Biochemist: The target is a DUF4097 domain-containing protein from Micrococcales, possibly just one domain of it: MTDYEFPVTGPVRVHAKMRASDLILAAADPADVPSVARVRLIVRGSDGAAIAEATRVTFEGGDLRIEVPSTRTRLFGGSARLRIEVDVPAGSDLDVETGSGDVLASGQLGGARVKSGSGDVEIRGAEDLDGTSGSGDVSIGSVGTGHVVSGSGDVHVGTAGSLEVRTGSGDVGVDSGRDVDAATGSGDIVIKEVAGRVGLRTGSGDLIVRRAADGEVTAKTASGDIVVGIPLGTAAMLDCSSISGSVRSELTPGDGPDGEGGGAVVLRLRTVSGDVLVRRA

The starting design is a 68-residue minibinder: SNIEEEDVLELLDPDGKPVAVNYDPDDPDDWIGAEEAHPLSKKSVEEAIKKGFKKVLVKAKRLRQWVP

Predicted structure:
């Protein structure tokens, strides 16, 4: 284990580049202002000591850089990797590139930029996030503004202020959002709760919004179903179409919102060969 | 029931296969691909027509209403 400590007075910018090594970063509680940033290189695999010695860790001008060298057959074995543990102040930024190594960041970051090949990415909190993944899954706990592109991995976001997600063949899940734009080619998109502007698209998957509490939902699929739930006390203006499927509302038609009730939502739902269903949630 | 049949636009390839739909003909940019649900712009549709694609009217089931 190699241990580095650097004096700090506030948030830092972390730059990590690795392939098969894992990164575990912890941003401190905002109430607990640390006096140091810490990096620990923990050896994994048969040639881990050599790769730890060859790893460059520097801290200059608020930039903490961690560069794990690429593995070569004559220098390192096939299982050489590290567990890289990093402790930083709350609000620090993360810029990480990984191949098959996983990224886990806990606490609240400022900005996060993540590029992954097949490693999984979990970011528990960020003000701003820009993520790209090939086939690894991306999980975000909370984000102010998020932008995620994935090839074939799934994307899940707990809470978002503003979110844009694109995936080729993975599924997209969002627990709660205000402004969400999500698209997948051949996967499903499921939003649990939204109270703002939502745009969903898929080619051959379903689009589900379990609770649309206020605002506007636009959803388009070609060969999948669209299901939107409207909470009790929320009125809706429906504009739903299908060419060869059914369009149904399980709700009673009315004159619009009661002035004593909850929010109002506009639904614009379109599919070609699937069904559209609106129901109370 | 509040379900009506309405005219929408369908874009056919030169062999007569549907490739896109516009559910709101008054909005020339509201096109969706028939098999992949990708958006198409008015410019992309105009370029397709120059290549022998055709716009036709078809019927769609459409529901517009307020729901309390």
């Amino acid at each position: 284990m190699t241990d580095y400590e650097f004096p700090v007075t506030g948030p830092v910018r972390v730059h990590a580049k690795m392939r098969a090594s894992d990164l575990i970063l912890a941003a401190a509680d905002p109430a607990d202002v640390p006096s140091v940033a810490r990096v620990r290189l923990i050896v994994r695999g048969s040639d881990g000591a050599a790769i730890a010695e060859a790893t460059r860790v520097t801290f200059e001008g608020g930039d903490l850089r961690i560069e794990v060298p690429s593995t070569r057959t004559r220098l390192f074995g096939g299982s050489a990797r590290l567990r890289i543990e990093v402790d930083v102040p709350a609000g620090s930024d993360l810029d990480v590139e990984t191949g098959s190594g996983d990224v886990l960041a806990s606490g609240q970051l400022g900005g996060a930029r993540v590029k992954s090949g097949s490693g999984d990415v979990e970011i528990r909190g960020a003000e701003d996030l820009d993520g790209t993944s090939g086939s690894g899954d991306v999980s975000i706990g909370s984000v102010g503004t998020g932008h995620v592109v994935s090839g074939s991995g799934d994307v899940h976001v707990g809470t978002a202020g503003s979110l844009e997600v694109r995936t080729g063949s993975g599924d997209v899940g969002v627990d709660s959002g205000r402004d969400v734009d999500a698209a997948t080619g051949s996967g499903d998109i499921v939003i649990k709760e939204v109270a703002g502007r939502v745009g969903l698209r898929t080619g051959s998957g379903d689009l589900i919004v379990r609770r649309a509490a206020d605002g506007e939902v636009t959803a388009k699929t070609a060969s999948g179903d669209i299901v939107v739930g409207i909470p009790l006390g929320t009125a809706a203006m429906l504009d739903c179409s299908s060419i060869s499927g059914s369009v149904r509302s399980e709700l009673t038609p009315g004159d619009g919102p009661d002035g004593e009730g909850g929010g109002a939502v506009v639904l614009r739902l379109r599919t070609v060969s699937g069904d559209v269903l609106v129901r109370r949630a | 029931s509040n379900i009506e049949e309405e005219d929408v636009l369908e874009l056919l390839d030169p062999d007569g296969k549907p490739v896109a739909v516009n559910y709101d003909p008054d909005d020339p940019d509201d096109w969706i691909g028939a098999e992949e649900a990708h958006p198409l712009s008015k410019k992309s549709v105009e370029e397709a027509i120059k290549k022998g694609f055709k716009k036709v009217l078809v019927k769609a089931k459409r529901l517009r209403q307020w729901v309390p």

How does it sit?

Structural biologist: Every structure and change in binding here is predicted by computation, not measured. The binder's third strand pairs, backbone to backbone, with the target strand running from A236 to S242. Binder V21, Y23 and A60 gather around target I243, while binder D30 and I32 reach from a loop to target K220.

Biochemist: Binder A37, in a loop, only grazes target R201, T202, G203 and K220. Would the A37M candidate bind more weakly than the start, or more strongly?

Structural biologist: Probably neither; the predictions are roughly equal. Methionine reaches target R166 and T184 with no apparent net benefit, so the start remains the working design.

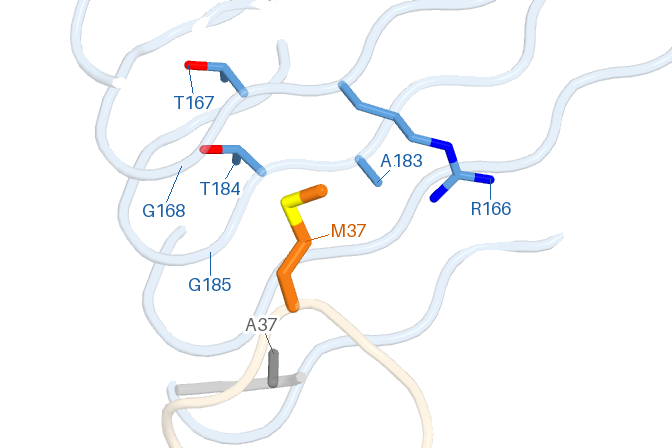
A37M, with the old binder overlaid on the new pose, the old side chain gray, the new one orange, and target residues including R166 and T184 blue. These views use one predicted model apiece and draw its polar contacts as dashes; some don't hold up in repeat predictions, and the text doesn't count them.

Biochemist: E10, on the binder's first strand, brushes target I243. True or false: with E10H, it no longer binds as well.

Structural biologist: False; it is predicted to bind just as well. Histidine settles against target I243 while binder V21 loses that contact, perhaps an even trade. We keep E10.

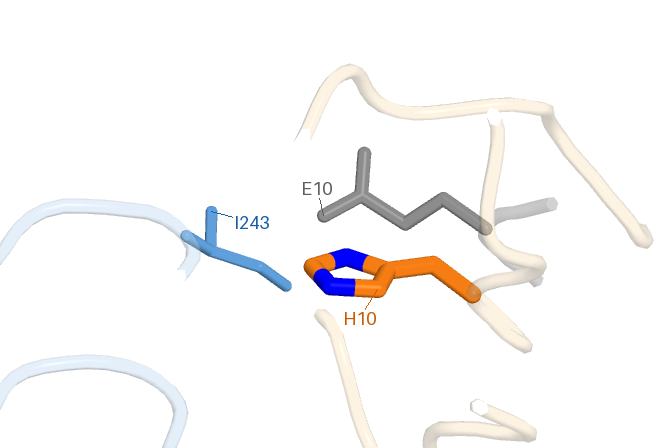
E10H beside target I243.

Biochemist: Binder L63 pairs its backbone with target C240 and rests on target V247. Does L63M undermine that?

Structural biologist: No, it keeps pace in the predictions. Methionine retains both contacts and also lies against target L238, C240 and S249. Either hydrophobic side chain seems adequate, and leucine stays.

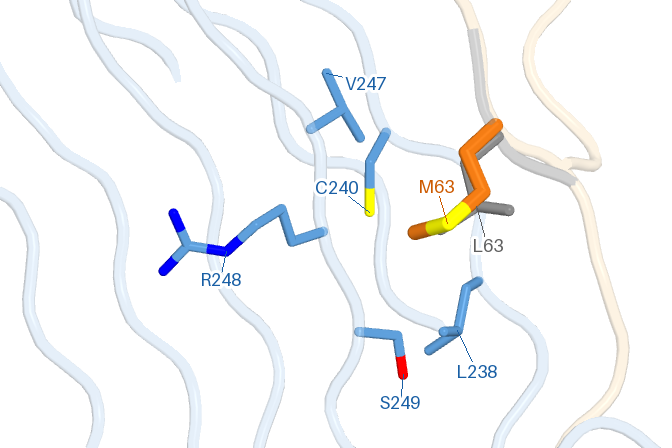
L63M with target L238, C240, V247 and S249.

Biochemist: Further along that strand, binder Q65 pairs with the backbone of target L238 and leans on target L238 and P253. True or false: Q65L makes a weaker binder.

Structural biologist: False; predicted binding barely shifts. Leucine loses target P253 but preserves the contacts with L238, which may matter more. It isn't carried forward.

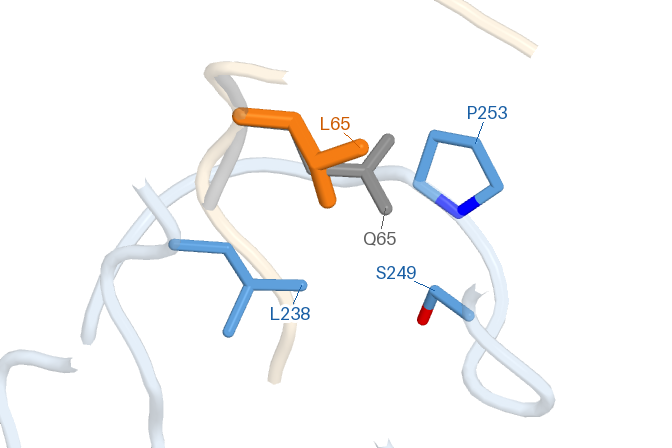
Q65L with target L238, S249 and P253.

Biochemist: N2, near the binder's amino terminus, just reaches target P253. Is N2E something I'd regret ordering?

Structural biologist: Not really; computed binding is about the same. Glutamate finds no lasting partner, suggesting this position contributes little. The working design is unchanged.

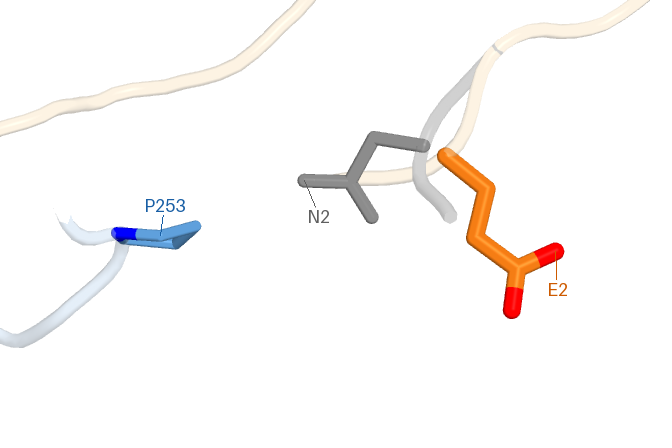
N2E near target P253.

Biochemist: Binder Y23, in a loop, lies against target S241, I243 and R270 and hydrogen-bonds to the backbone of target T271. Would you expect Y23F to destabilise the complex?

Structural biologist: No, the complex is predicted to be far more stable, and this becomes the working design. Phenylalanine gives up the hydrogen bond, keeps the other contacts and fits against target T271 and V272. Binder A37 also meets target T184. Removing the hydroxyl probably lets the ring sit more snugly, without the cost of stripping water from a polar group.

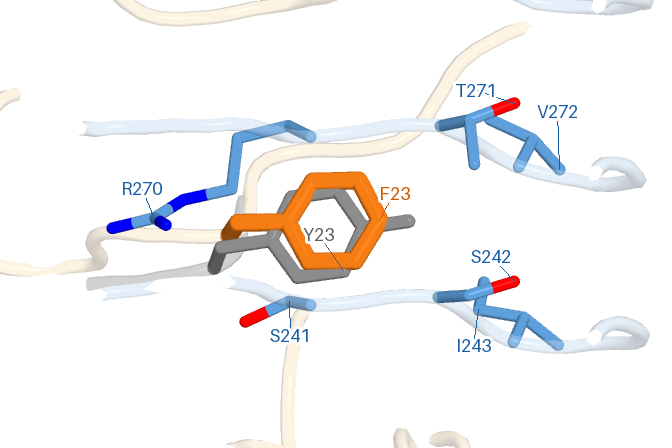
Y23F among target S241, I243, R270, T271 and V272.

Biochemist: K59, on the binder's third strand, has only glancing contact with target I243. Would K59V bind more weakly than the working design, or more strongly?

Structural biologist: More weakly, by the prediction, so lysine stays. Valine is just as peripheral, but binder V21 and F23 both come away from target I243. The harm may be indirect, through a change in how the binder sits.

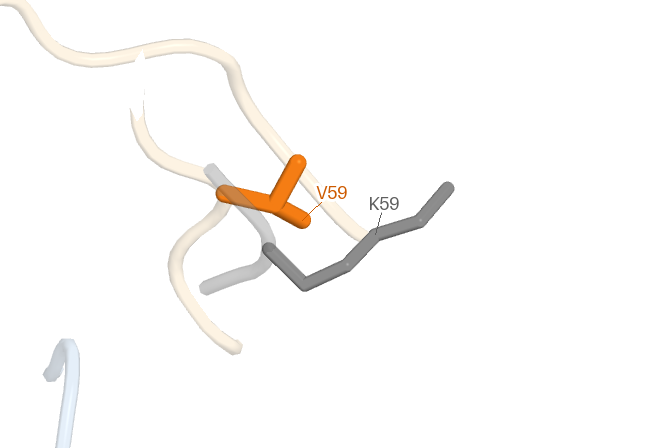
K59V, with no target residue close enough to be drawn.

Biochemist: Binder D30 forms a salt bridge with target K220. True or false: with D30E, the binder falls behind the working design.

Structural biologist: True, it is expected to bind less well, and we keep aspartate. The salt bridge survives, so the contacts don't explain the drop. Possibly the longer, more flexible glutamate costs more to hold in place.

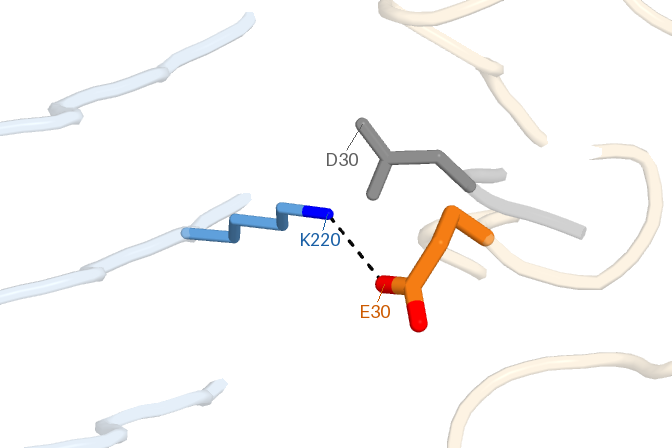
D30E beside target K220.

Biochemist: Binder A34, in a loop, skims target G203, S204 and A222. Does A34V undermine what the working design does well?

Structural biologist: Yes, modelled binding falls, so alanine remains. Valine only brushes target A222 and S223, and binder F23 loses target S241. A branched side chain may suit this loop's shape poorly.

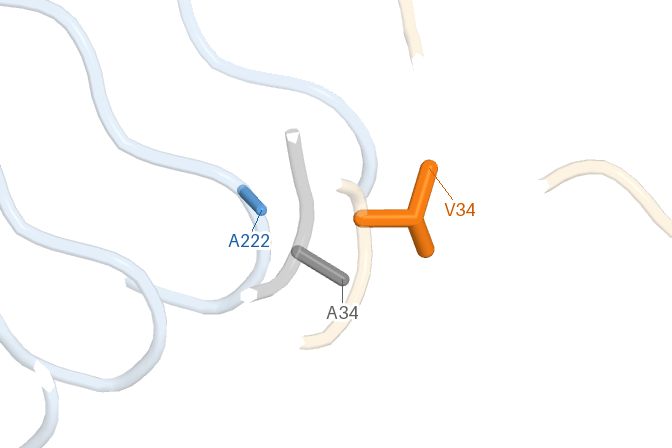
A34V near target A222.

Biochemist: R62, on the binder's pairing strand, forms a salt bridge with target D239 but sits near the positive charge of target R270. True or false: R62A weakens binding.

Structural biologist: True, it is predicted to become weaker. Alanine loses the bridge and scarcely reaches target C240 and S241. The attraction probably outweighed the repulsion, and arginine is retained.

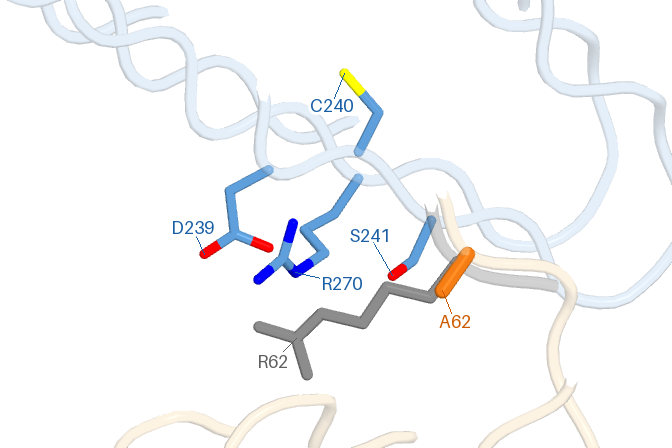
R62A with target D239, C240, S241 and R270.

Biochemist: Back to binder L63, paired with target C240 and resting on target V247. Would I regret ordering L63E?

Structural biologist: Probably; predicted binding gets worse. Glutamate keeps both contacts, but binder V21 and F23 lose target I243. Since methionine was tolerated, the likely problem is putting a charge on a hydrophobic patch. We stay with leucine.

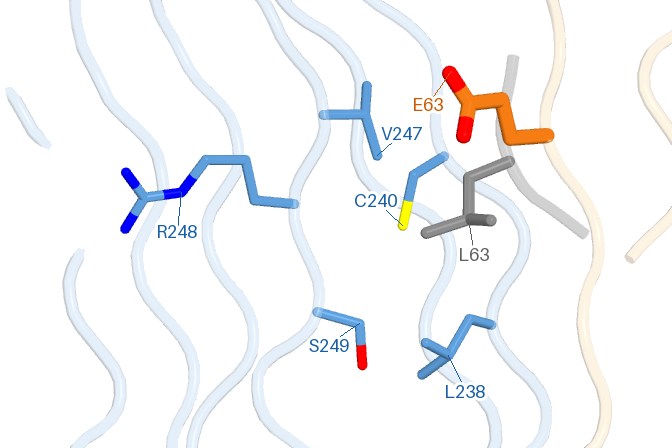
L63E with target L238, C240 and V247.

Biochemist: In the working design, V58 on the binder's third strand sits against target I243. Would you expect V58D to destabilise the complex?

Structural biologist: Yes, the predicted loss is large, so valine stays. Aspartate makes no consistent target contact. It is a poor partner for isoleucine and generally unfavorable in strands, so it may also unsettle the binder's fold.

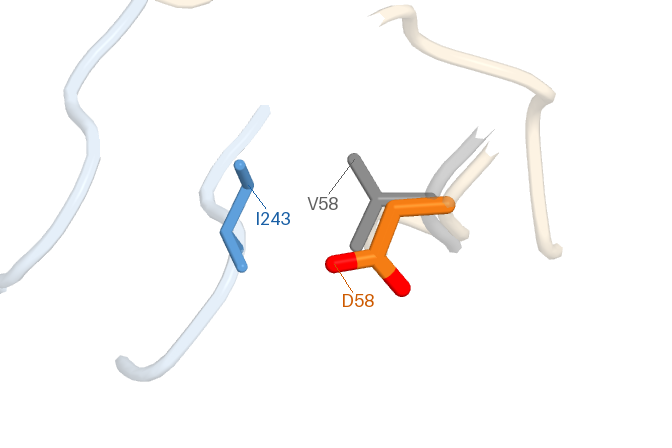
V58D near target I243.

Biochemist: Binder E35, in a loop, has no stable contact with the target. Would E35Y bind more weakly or more strongly?

Structural biologist: More weakly in the predictions, and it is set aside. Tyrosine merely grazes target G185, S186, G203 and S204, while binder V21 and F23 lose target I243. Accommodating the ring may shift the binder.

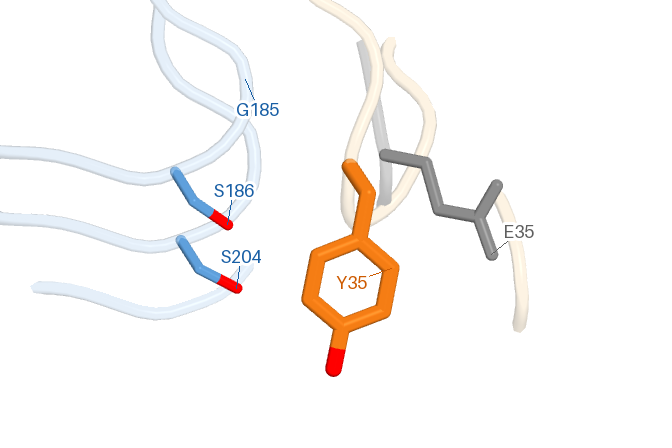
E35Y with target G185, S186 and S204.

Biochemist: P68, at the binder's carboxyl terminus, lightly touches target A235, P253 and G256. True or false: with P68R, it no longer binds as well as the working design.

Structural biologist: False; it is predicted to bind better, and P68R joins Y23F in the working design. Arginine forms a salt bridge with target D258 and rests on target A235, while its backbone hydrogen-bonds to target T252 and R280. Binder W66 also gains target D255 and A264. The complementary charge and new backbone bonds probably fasten the strand's end.

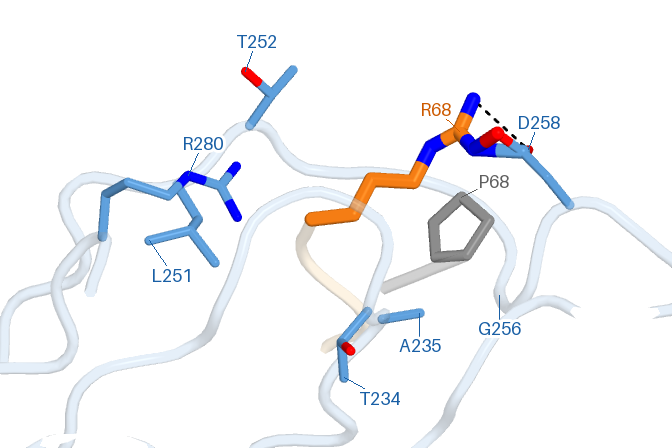
P68R, with the old binder overlaid on the new pose, among target A235, T252, D258 and R280.

Biochemist: Binder E36, in a loop, now lies against target T202 and G203. Does E36D undermine the working design?

Structural biologist: No, it builds on it, with better computed binding, and we carry it forward. Aspartate only skims target T202, G203 and A222. However, binder V8 and A60 gain target I243 and binder A37 gains target T221, though binder V21 and F23 shed some contacts. The shorter side chain may let its surroundings seat better.

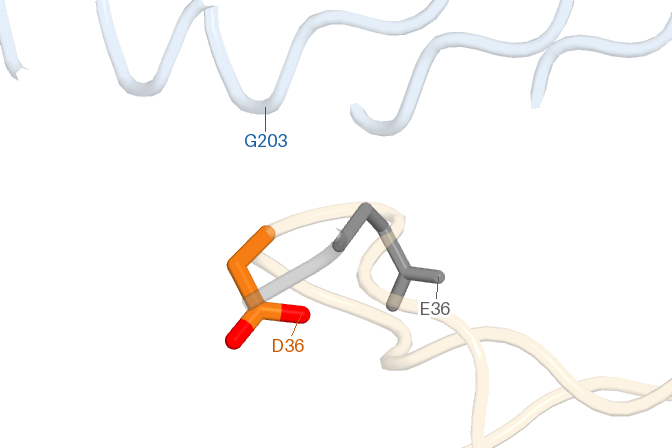
E36D, with the old binder overlaid on the new pose, near target G203.

Biochemist: Binder D30 still bridges to target K220. True or false: D30F makes a weaker binder.

Structural biologist: True, it is predicted to be much weaker, so D30 remains. Phenylalanine loses the salt bridge and finds nothing to replace it. Taken with D30E, this suggests both charge and length matter.

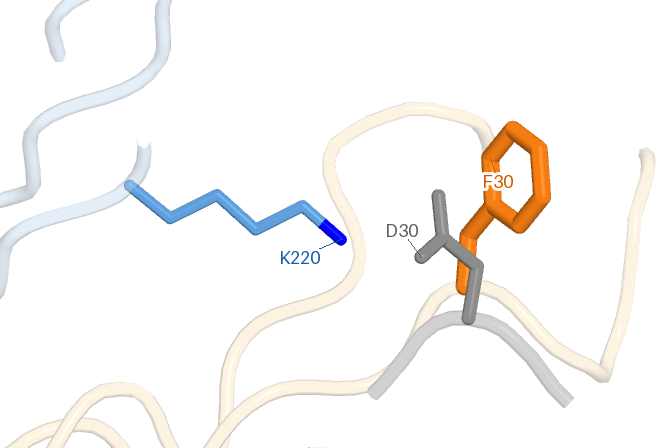
D30F near target K220.

Biochemist: Binder A37 now nestles against target R201 and T221. Is A37N one I'd regret ordering?

Structural biologist: Probably; modelled binding gets far worse, and we keep alanine. Asparagine hydrogen-bonds to the backbone of target R201 and contacts R201 and T202, but binder V21 and F23 lose target I243. Methionine was tolerated in the starting design, so size alone is an unlikely explanation. The polar group may favor a pose that sacrifices hydrophobic contact.

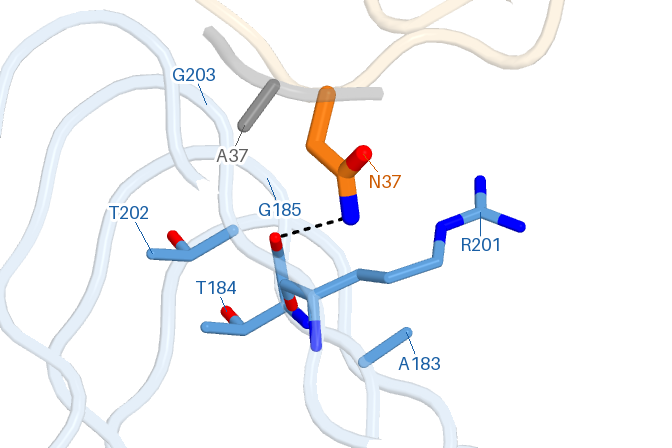
A37N, with the old binder overlaid on the new pose, near target T184, R201, T202 and G203.

Biochemist: Which candidate comes out best overall?

Structural biologist: The one carrying Y23F, E36D and P68R, which has a confidently modelled interface and is predicted to bind far better than the start: SNIEEEDVLELLDPDGKPVAVNFDPDDPDDWIGAEDAHPLSKKSVEEAIKKGFKKVLVKAKRLRQWVR

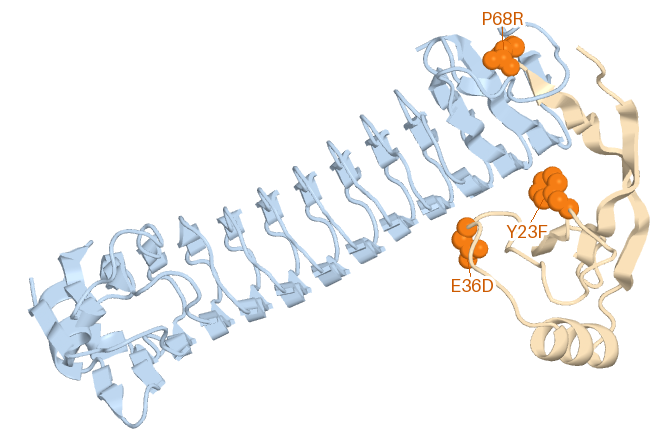
The whole final complex, with the target pale blue, the binder pale orange, and the side chains changed by Y23F, E36D and P68R as orange spheres.

Biochemist: So what does this target want from a binder?

Structural biologist: The predictions favor a binder strand paired along target A236 to S242. It carries arginine at 62 for target D239, leucine or methionine at 63 for target V247, and arginine at 68 for target D258. Binder W66 and V67 also make broad contact, though neither was varied.

They also favor a hydrophobic cluster around target I243, with phenylalanine at binder position 23 and valine at 58. In the loop facing target R201 and K220, they prefer short side chains: aspartate at binder positions 30 and 36, and alanine at 34 and 37, although methionine was tolerated at 37 in the starting design.

They disfavor acidic residues at binder positions 58 and 63, removing the salt bridges at 30 and 62, and substitutions such as K59V, E35Y and A37N, which appear to loosen the hold on target I243 indirectly.